The starting design was a 94-residue helical minibinder directed at a DUF306 domain-containing protein from Cytophagales.

Target sequence: MRLSLPLLLLLGACQTTAPTTETTTSAAPATPPAELRGTRWLLHALDKQPTTPTAGKEVYLQLNTTELQAEGQAGCNRFRGNIELPATGQLRFGPLMATKMACPDLTIETGFMSALNAARTYRISRDTLRLYGEPAGLPLAELHKGQ

Starting binder sequence: QYGPEDDRYNFENMRQYYGGQLRRAQRKHPGDAEALRRFIEKAFREMDEFEADLPPEELRQRYIDVLQYLLDNSRLTPEQRRFLEEVKRELAAQ

Folding the sequences together gives this model.
Amino acid sequence: MRLSLPLLLLLGACQTTAPTTETTTSAAPATPPAELRGTRWLLHALDKQPTTPTAGKEVYLQLNTTELQAEGQAGCNRFRGNIELPATGQLRFGPLMATKMACPDLTIETGFMSALNAARTYRISRDTLRLYGEPAGLPLAELHKGQ
Amino acid sequence: QYGPEDDRYNFENMRQYYGGQLRRAQRKHPGDAEALRRFIEKAFREMDEFEADLPPEELRQRYIDVLQYLLDNSRLTPEQRRFLEEVKRELAAQ
């Protein structure tokens, strides 16, 4: 009678029915990376330094889905420019034009616009976009997918 | 290097932006005069948005300057060139 109690319970019916729950709980496919184009990319960090919104406005980048154009909010000012997508993982901004609002603090705006001008390559991991210069090194900017 | 308060610098970028946009439109619709008309109309509407605080007289001069830049820096058919020159001339006569 005792033979079936302890040994059968440990034989993996007990330990493996639940432990590989990752096979059952995470059966959903891995979330694909967000699309480079069309996604609203909210600025999270510049040169690995976390950023906060300027004047309560979201700082963001968005690439058009059908035309090679970028737009966004750099802080106080909105911007627009042409882009190039020479190959997967490559991104280059042409000259950026911006609105001309005067603001007390342009630190984030200046840093973000500078990072965009220097950008040459990118990587997307899930909902995170990282921009890199040439040569690639630490990210110039890190952006997260918005709503 | 960008300074959002540098008006001269921002306007130079605007001209280059529309120069690049026209080159792309020309690849899609080579020599299409109606496509060029639509491009110019769209460009002026966008400039109105970005230059909303300019006096009308100054905004009109910005249109003329963009048109001149396109005339100087774009591959245009004789028909397309005549069209841009005509629009520029009409704006200058106001």

All structures and all effects of sequence changes were inferred from computational predictions, and none was measured.

In the starting model, binder helix 1 lay across strands and an adjoining loop of the target. Binder N10 and N13 hydrogen-bonded to the backbone of target A98 and L96, respectively, while binder N13, M14 and Y17 gathered around target M97. Further along the helix, Q21 and R24 both hydrogen-bonded to target N82. From binder helix 2, E46 formed a salt bridge with target R80, and F50 rested on target F79, R80, M97, A98 and T99. Target K100 paired with binder D7 but also lay near the like charge of binder R62.

Each round tested a binder substitution against the current lead, which was initially the starting design.

## Round 1: E51A

With E51A, the predicted association of the binder with the target seemed to hold. Neither glutamate nor alanine made a steady target contact from this helix 2 position, suggesting that the carboxylate contributed little in this background. Elsewhere, binder Y18 met target M97, and binder K42 approached the like charge of target R80. The substitution was not carried forward.

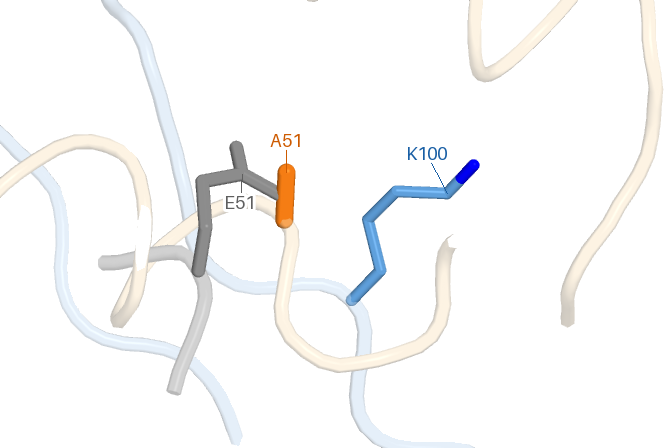
Binder substitution E51A near target K100, with the old side chain in gray, the new one in orange and the target residue in blue. Throughout, dashed lines are the polar contacts of just the one model drawn; the description keeps to bonds found in a majority of the models.

## Round 2: D7E

The modelled interaction of the D7E variant kept the strength of the current lead. In helix 1, D7 had lain against target K100 and formed a salt bridge with it, whereas the longer glutamate found no lasting partner. The pairing therefore appeared dispensable, as salt bridges exposed to water often are. The lead was unchanged.

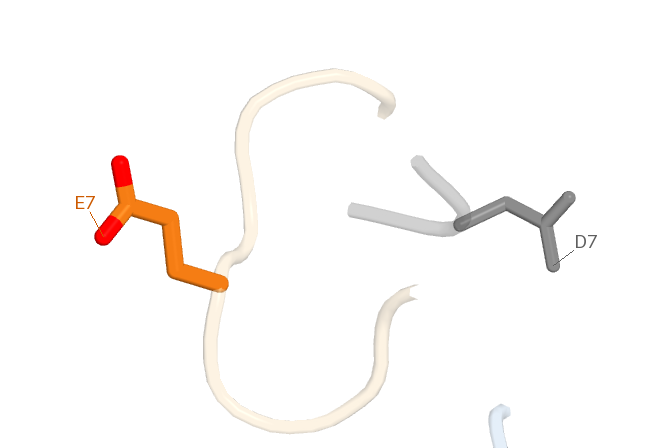
Binder substitution D7E, with the old binder laid onto the new pose and no target residue close enough to be drawn.

## Round 3: F50N

Against the current lead, F50N lost heavily on predicted binding. The helix 2 phenylalanine had spanned target strand residues F79 and R80 and loop residues M97, A98 and T99. With asparagine, the binder could not be placed reliably on the target. A small polar amide probably could not replace the broad nonpolar surface of the ring, and F50 was retained.

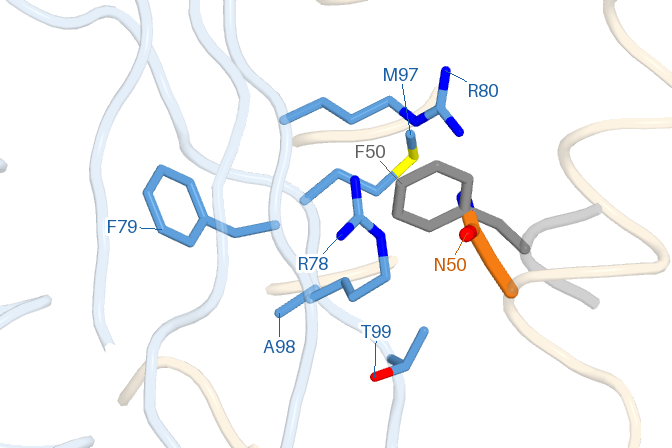
Binder substitution F50N with target R78, F79, R80, M97, A98 and T99.

## Round 4: M14F

M14F was expected to weaken the complex. The helix 1 methionine had touched target M97, and the phenylalanine variant gave no dependable binding geometry. A flexible methionine can adapt to a space shared with other side chains, whereas a rigid ring may have crowded the group around target M97. The variant was set aside.

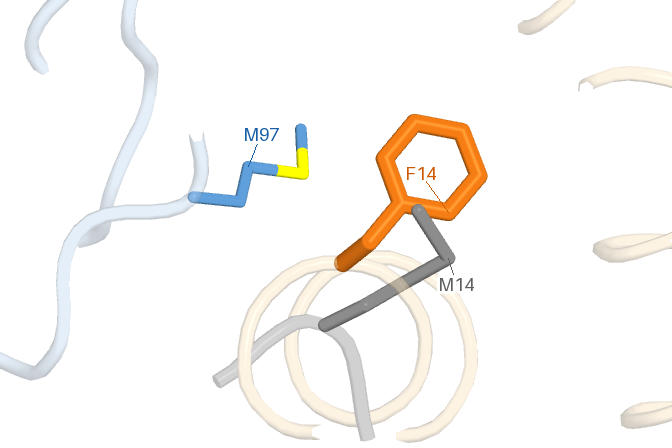
Binder substitution M14F with target M97.

## Round 5: F50Y

Predicted affinity was flat for F50Y. Tyrosine preserved the contacts with target R80, M97, A98 and T99, though not with F79. Binder D53 gained a salt bridge to target K100 as binder D7 ceased to pack against that lysine, and binder K42 came near the like-charged target R80. Taken with F50N, this suggested that the position needed a large ring and could tolerate an added hydroxyl. The lead kept phenylalanine.

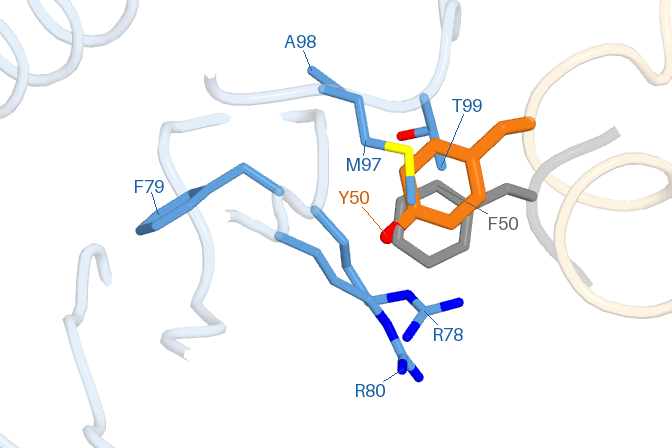
Binder substitution F50Y with target R78, F79, R80, M97, A98 and T99.

## Round 6: E86R

With E86R, the computed association appeared unchanged. This helix 4 position had no persistent target contact with either charge, which probably explained why the reversal was tolerated. Binder N13 lost its packing against target M97 without evident cost. The substitution was not adopted.

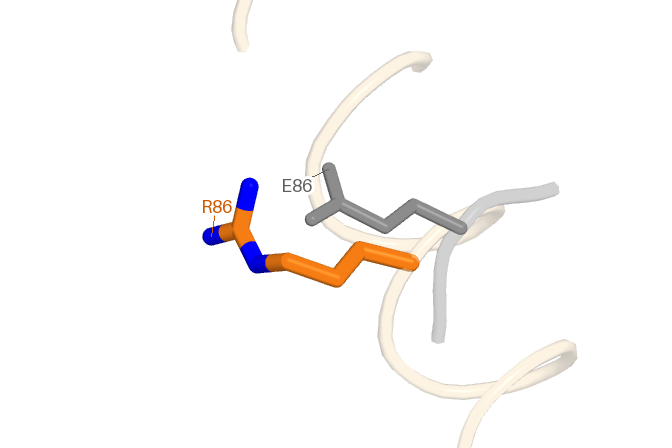
Binder substitution E86R, with no target residue near enough to be drawn.

## Round 7: Q21V

The interaction made by the Q21V variant was predicted to match that of the current lead. In helix 1, glutamine had hydrogen-bonded to target Q69 and N82, which valine only grazed. Binder R24 also lost its hydrogen bond to the backbone of target I83. These bonds may have offered little net gain over hydrogen bonds to water. Q21 stayed in the lead.

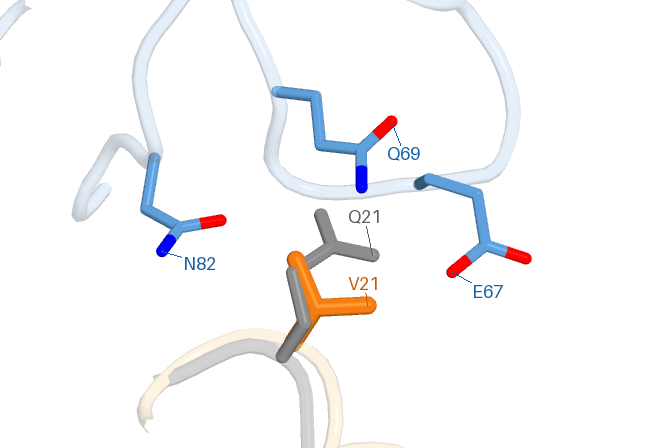
Binder substitution Q21V with target E67, Q69 and N82.

## Round 8: Y2T

Against the current lead, Y2T tied on predicted binding. The tyrosine, in the binder's N-terminal loop, had made only glancing contact with target T110, M113 and N117, and threonine made no steady contact. Such a light touch apparently added little, and the lead stayed as it was.

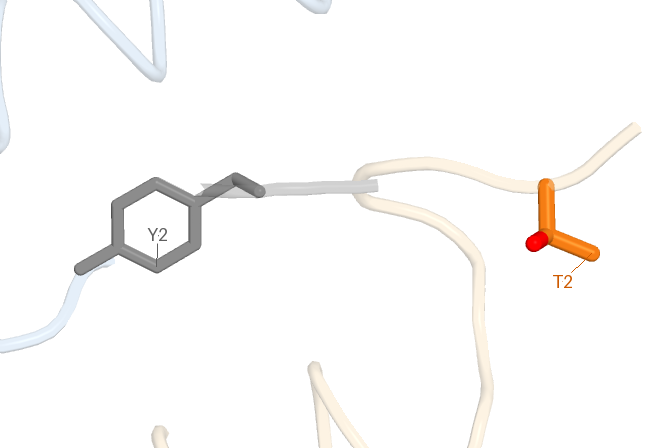
Binder substitution Y2T, with the old binder superimposed on the new pose and no target residue close enough to be drawn.

## Round 9: E46F

E46F was expected to weaken the complex severely. It removed the helix 2 carboxylate that had paired with target R80, and no reliable arrangement of the two proteins emerged. Although aromatic rings can stack on arginine, phenylalanine seemed a poor replacement for an opposite charge here, and its bulk may have added to the penalty. E46 was retained.

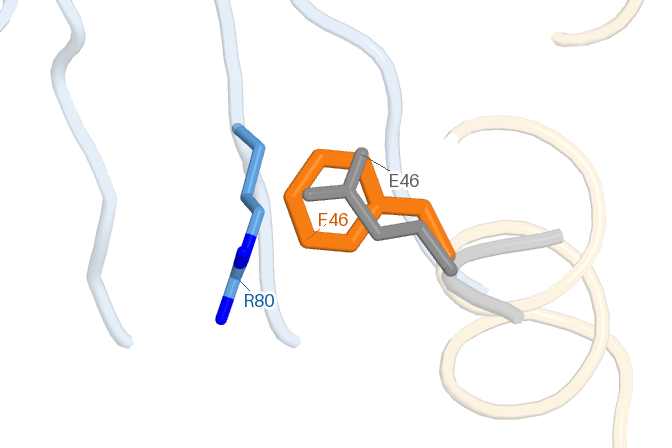
Binder substitution E46F with target R80.

## Round 10: N13Y

Predicted affinity fell with N13Y. The helix 1 asparagine had fitted against target P95, L96 and M97 while hydrogen-bonding to the L96 backbone. The placement of the tyrosine variant was too uncertain to assign contacts, but a much longer side chain was unlikely to reproduce that close approach to the main chain. The substitution was dropped.

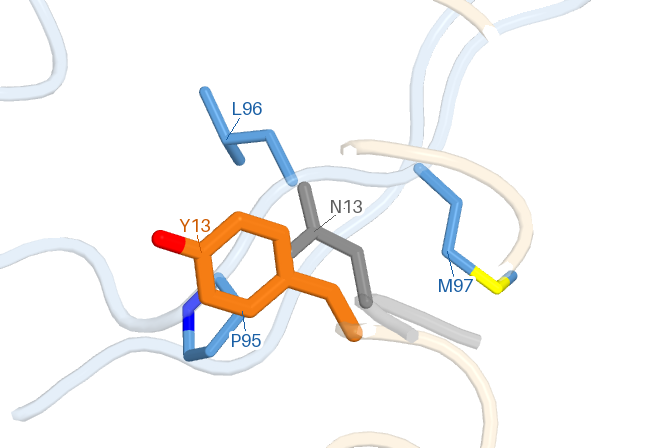
Binder substitution N13Y with target P95, L96 and M97.

## Round 11: L54F

With L54F, the modelled association seemed to hold. Neither leucine nor phenylalanine engaged the target steadily from the binder loop after helix 2, so the larger nonpolar surface apparently had nothing to act on. The starting design remained the lead.

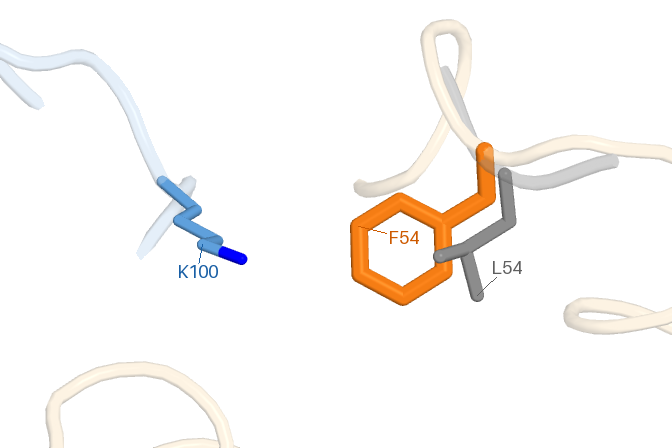
Binder substitution L54F with target K100.

## Round 12: R24E

The predicted interaction of the R24E variant gained greatly in strength over the current lead. In helix 1, arginine had contacted target L68 and N82, with hydrogen bonds to N82 and the I83 backbone. Glutamate merely brushed target L68, but binder K28, a helical turn away, gained a hydrogen bond to the backbone of target T66.

The contacts alone did not explain so large a gain. One possibility was that replacing a like charge with an opposite one beside binder K28 steadied the helix and helped position that lysine. R24E was carried forward.

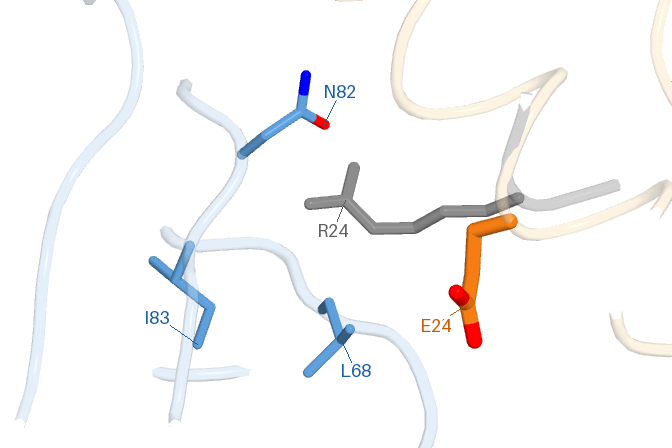
Binder substitution R24E with target L68, N82 and I83.

## Round 13: D53H

Against the current lead, which now carried R24E, D53H won on predicted binding. Aspartate had made no stable target contact from the loop after helix 2, whereas histidine lay against target K100. A backbone hydrogen bond also appeared between binder Q16 and target N82. The imidazole ring may have offered a surface for the long aliphatic part of the lysine, although a small shift in how the binder sat could also have contributed. D53H joined R24E in the lead.

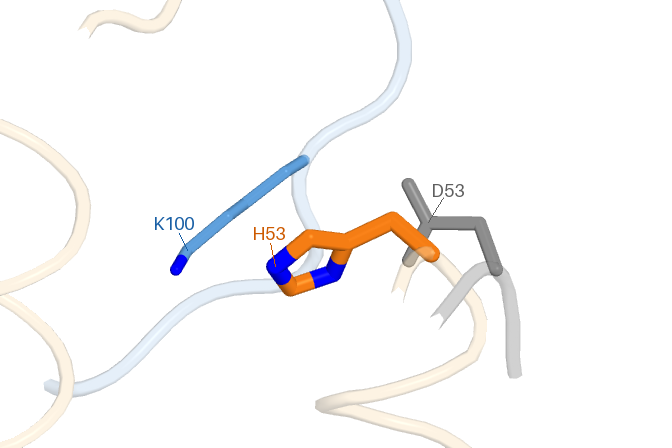
Binder substitution D53H with target K100, the old binder being laid onto the new pose.

## Round 14: N13I

N13I was expected to make the complex much weaker. Isoleucine still contacted target P95, L96 and M97 but could not hydrogen-bond to the L96 backbone. Binder Q16 lost its contacts with target N82 and P95, and binder Y18 left target M97, although binder D7 gained packing against target K100.

Together with N13Y, this suggested that covering the target loop was insufficient and that the short amide helped hold helix 1 in register. N13 was retained.

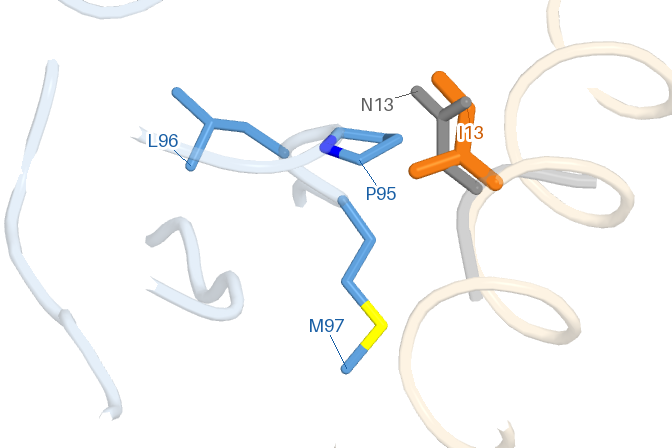
Binder substitution N13I with target P95, L96 and M97.

## Round 15: E46Q

Computed affinity went down with E46Q. Glutamine stayed in contact with target R80 but lacked the charge for a salt bridge, and a new bridge between binder K42 and target E67 did not make up the difference. Because glutamine is close to glutamate in size and shape, this pointed to the importance of the negative charge more directly than E46F had. The lead kept E46.

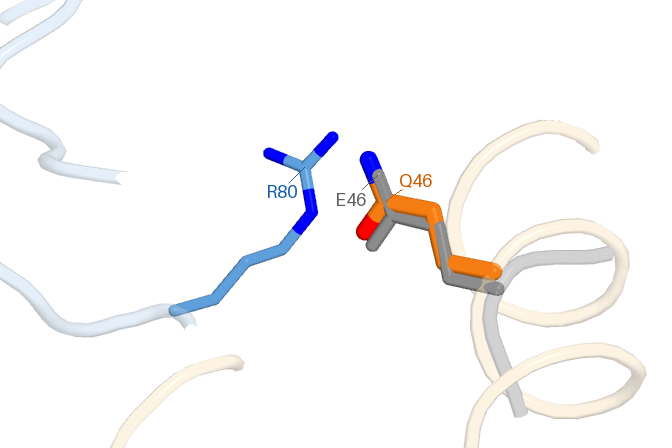
Binder substitution E46Q with target R80.

## Round 16: Y9Q

With Y9Q, the predicted association seemed to improve. Neither residue made a steady target contact from this helix 1 position, and the salt bridge between binder D7 and target K100 was lost. The contacts thus left the gain unexplained, though they agreed with D7E in suggesting that this bridge was dispensable. Y9Q was carried forward with R24E and D53H.

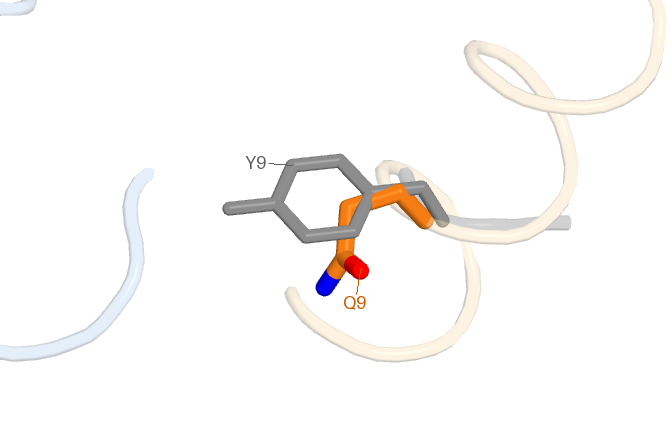
Binder substitution Y9Q, with no target residue close enough to be drawn.

## Round 17: Q16N

The modelled interaction of the Q16N variant was about as strong as that of the current lead. This helix 1 position kept its backbone hydrogen bond with target N82, which may explain why a shorter side chain was tolerated, and asparagine also touched target P95. Binder K28 gained a salt bridge with target E67, while binder Y17 lost its packing against target N82. The substitution was not adopted.

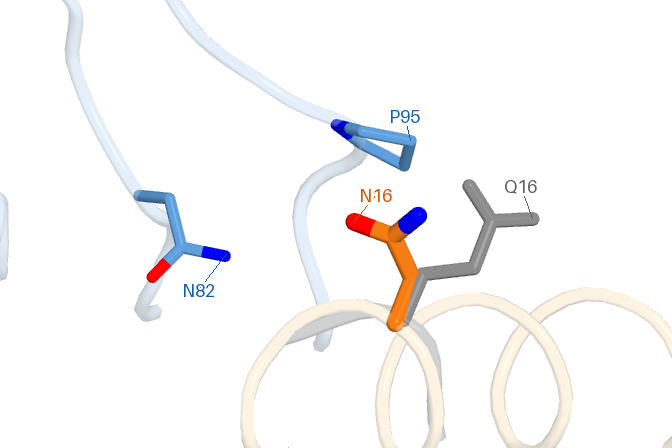
Binder substitution Q16N with target N82 and P95.

## The resulting design and its interface

The best design overall was the lead from round 16, which combined Y9Q, R24E and D53H and ranked far above the starting design in predicted binding.

Final binder sequence: QYGPEDDRQNFENMRQYYGGQLREAQRKHPGDAEALRRFIEKAFREMDEFEAHLPPEELRQRYIDVLQYLLDNSRLTPEQRRFLEEVKRELAAQ

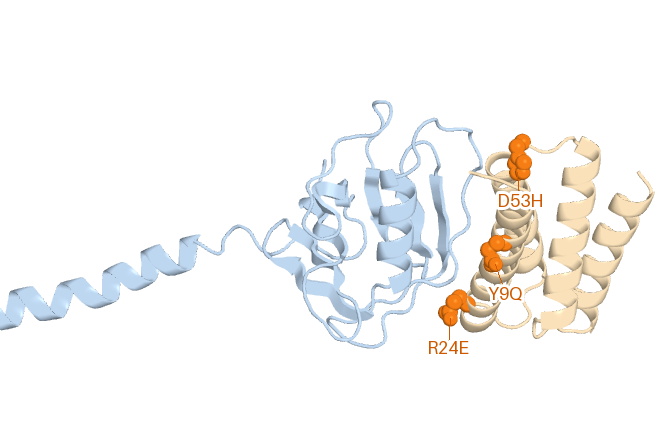
The whole final complex, with the target in pale blue, the binder in pale orange and the side chains changed by Y9Q, R24E and D53H as orange spheres.

The final interface was modelled with confidence and centred on target M97 and the neighbouring strand around R80. Binder N10, N13, M14, Y17, Y18 and F50 all contacted target M97, and Y17 also covered target Q69, R80, G81 and N82. Binder E46, E49 and E51 formed salt bridges with target R80, R78 and K100, respectively. Binder N10, Y17, Y18 and E49 were never varied, so their roles rested on modelled contacts alone.

At the centre of this site, the predictions favored a binder with asparagine at position 13 to hydrogen-bond to the target L96 backbone, flexible methionine at 14 against target M97, negatively charged glutamate at 46 opposite target R80, and phenylalanine or tyrosine at 50 to span strand and loop. Around the edges, they favored glutamate over arginine at binder position 24, with binder K28 reaching the target T66 backbone, and histidine at 53 against target K100. They also preferred glutamine to tyrosine at binder position 9, for no evident structural reason, while the substitutions tried at 2, 7, 16, 21, 51, 54 and 86 made little difference. The binder changes to avoid, according to the predictions, were an aromatic or branched nonpolar side chain at 13, a rigid ring at 14, loss of the charge at 46 and a small polar residue at 50.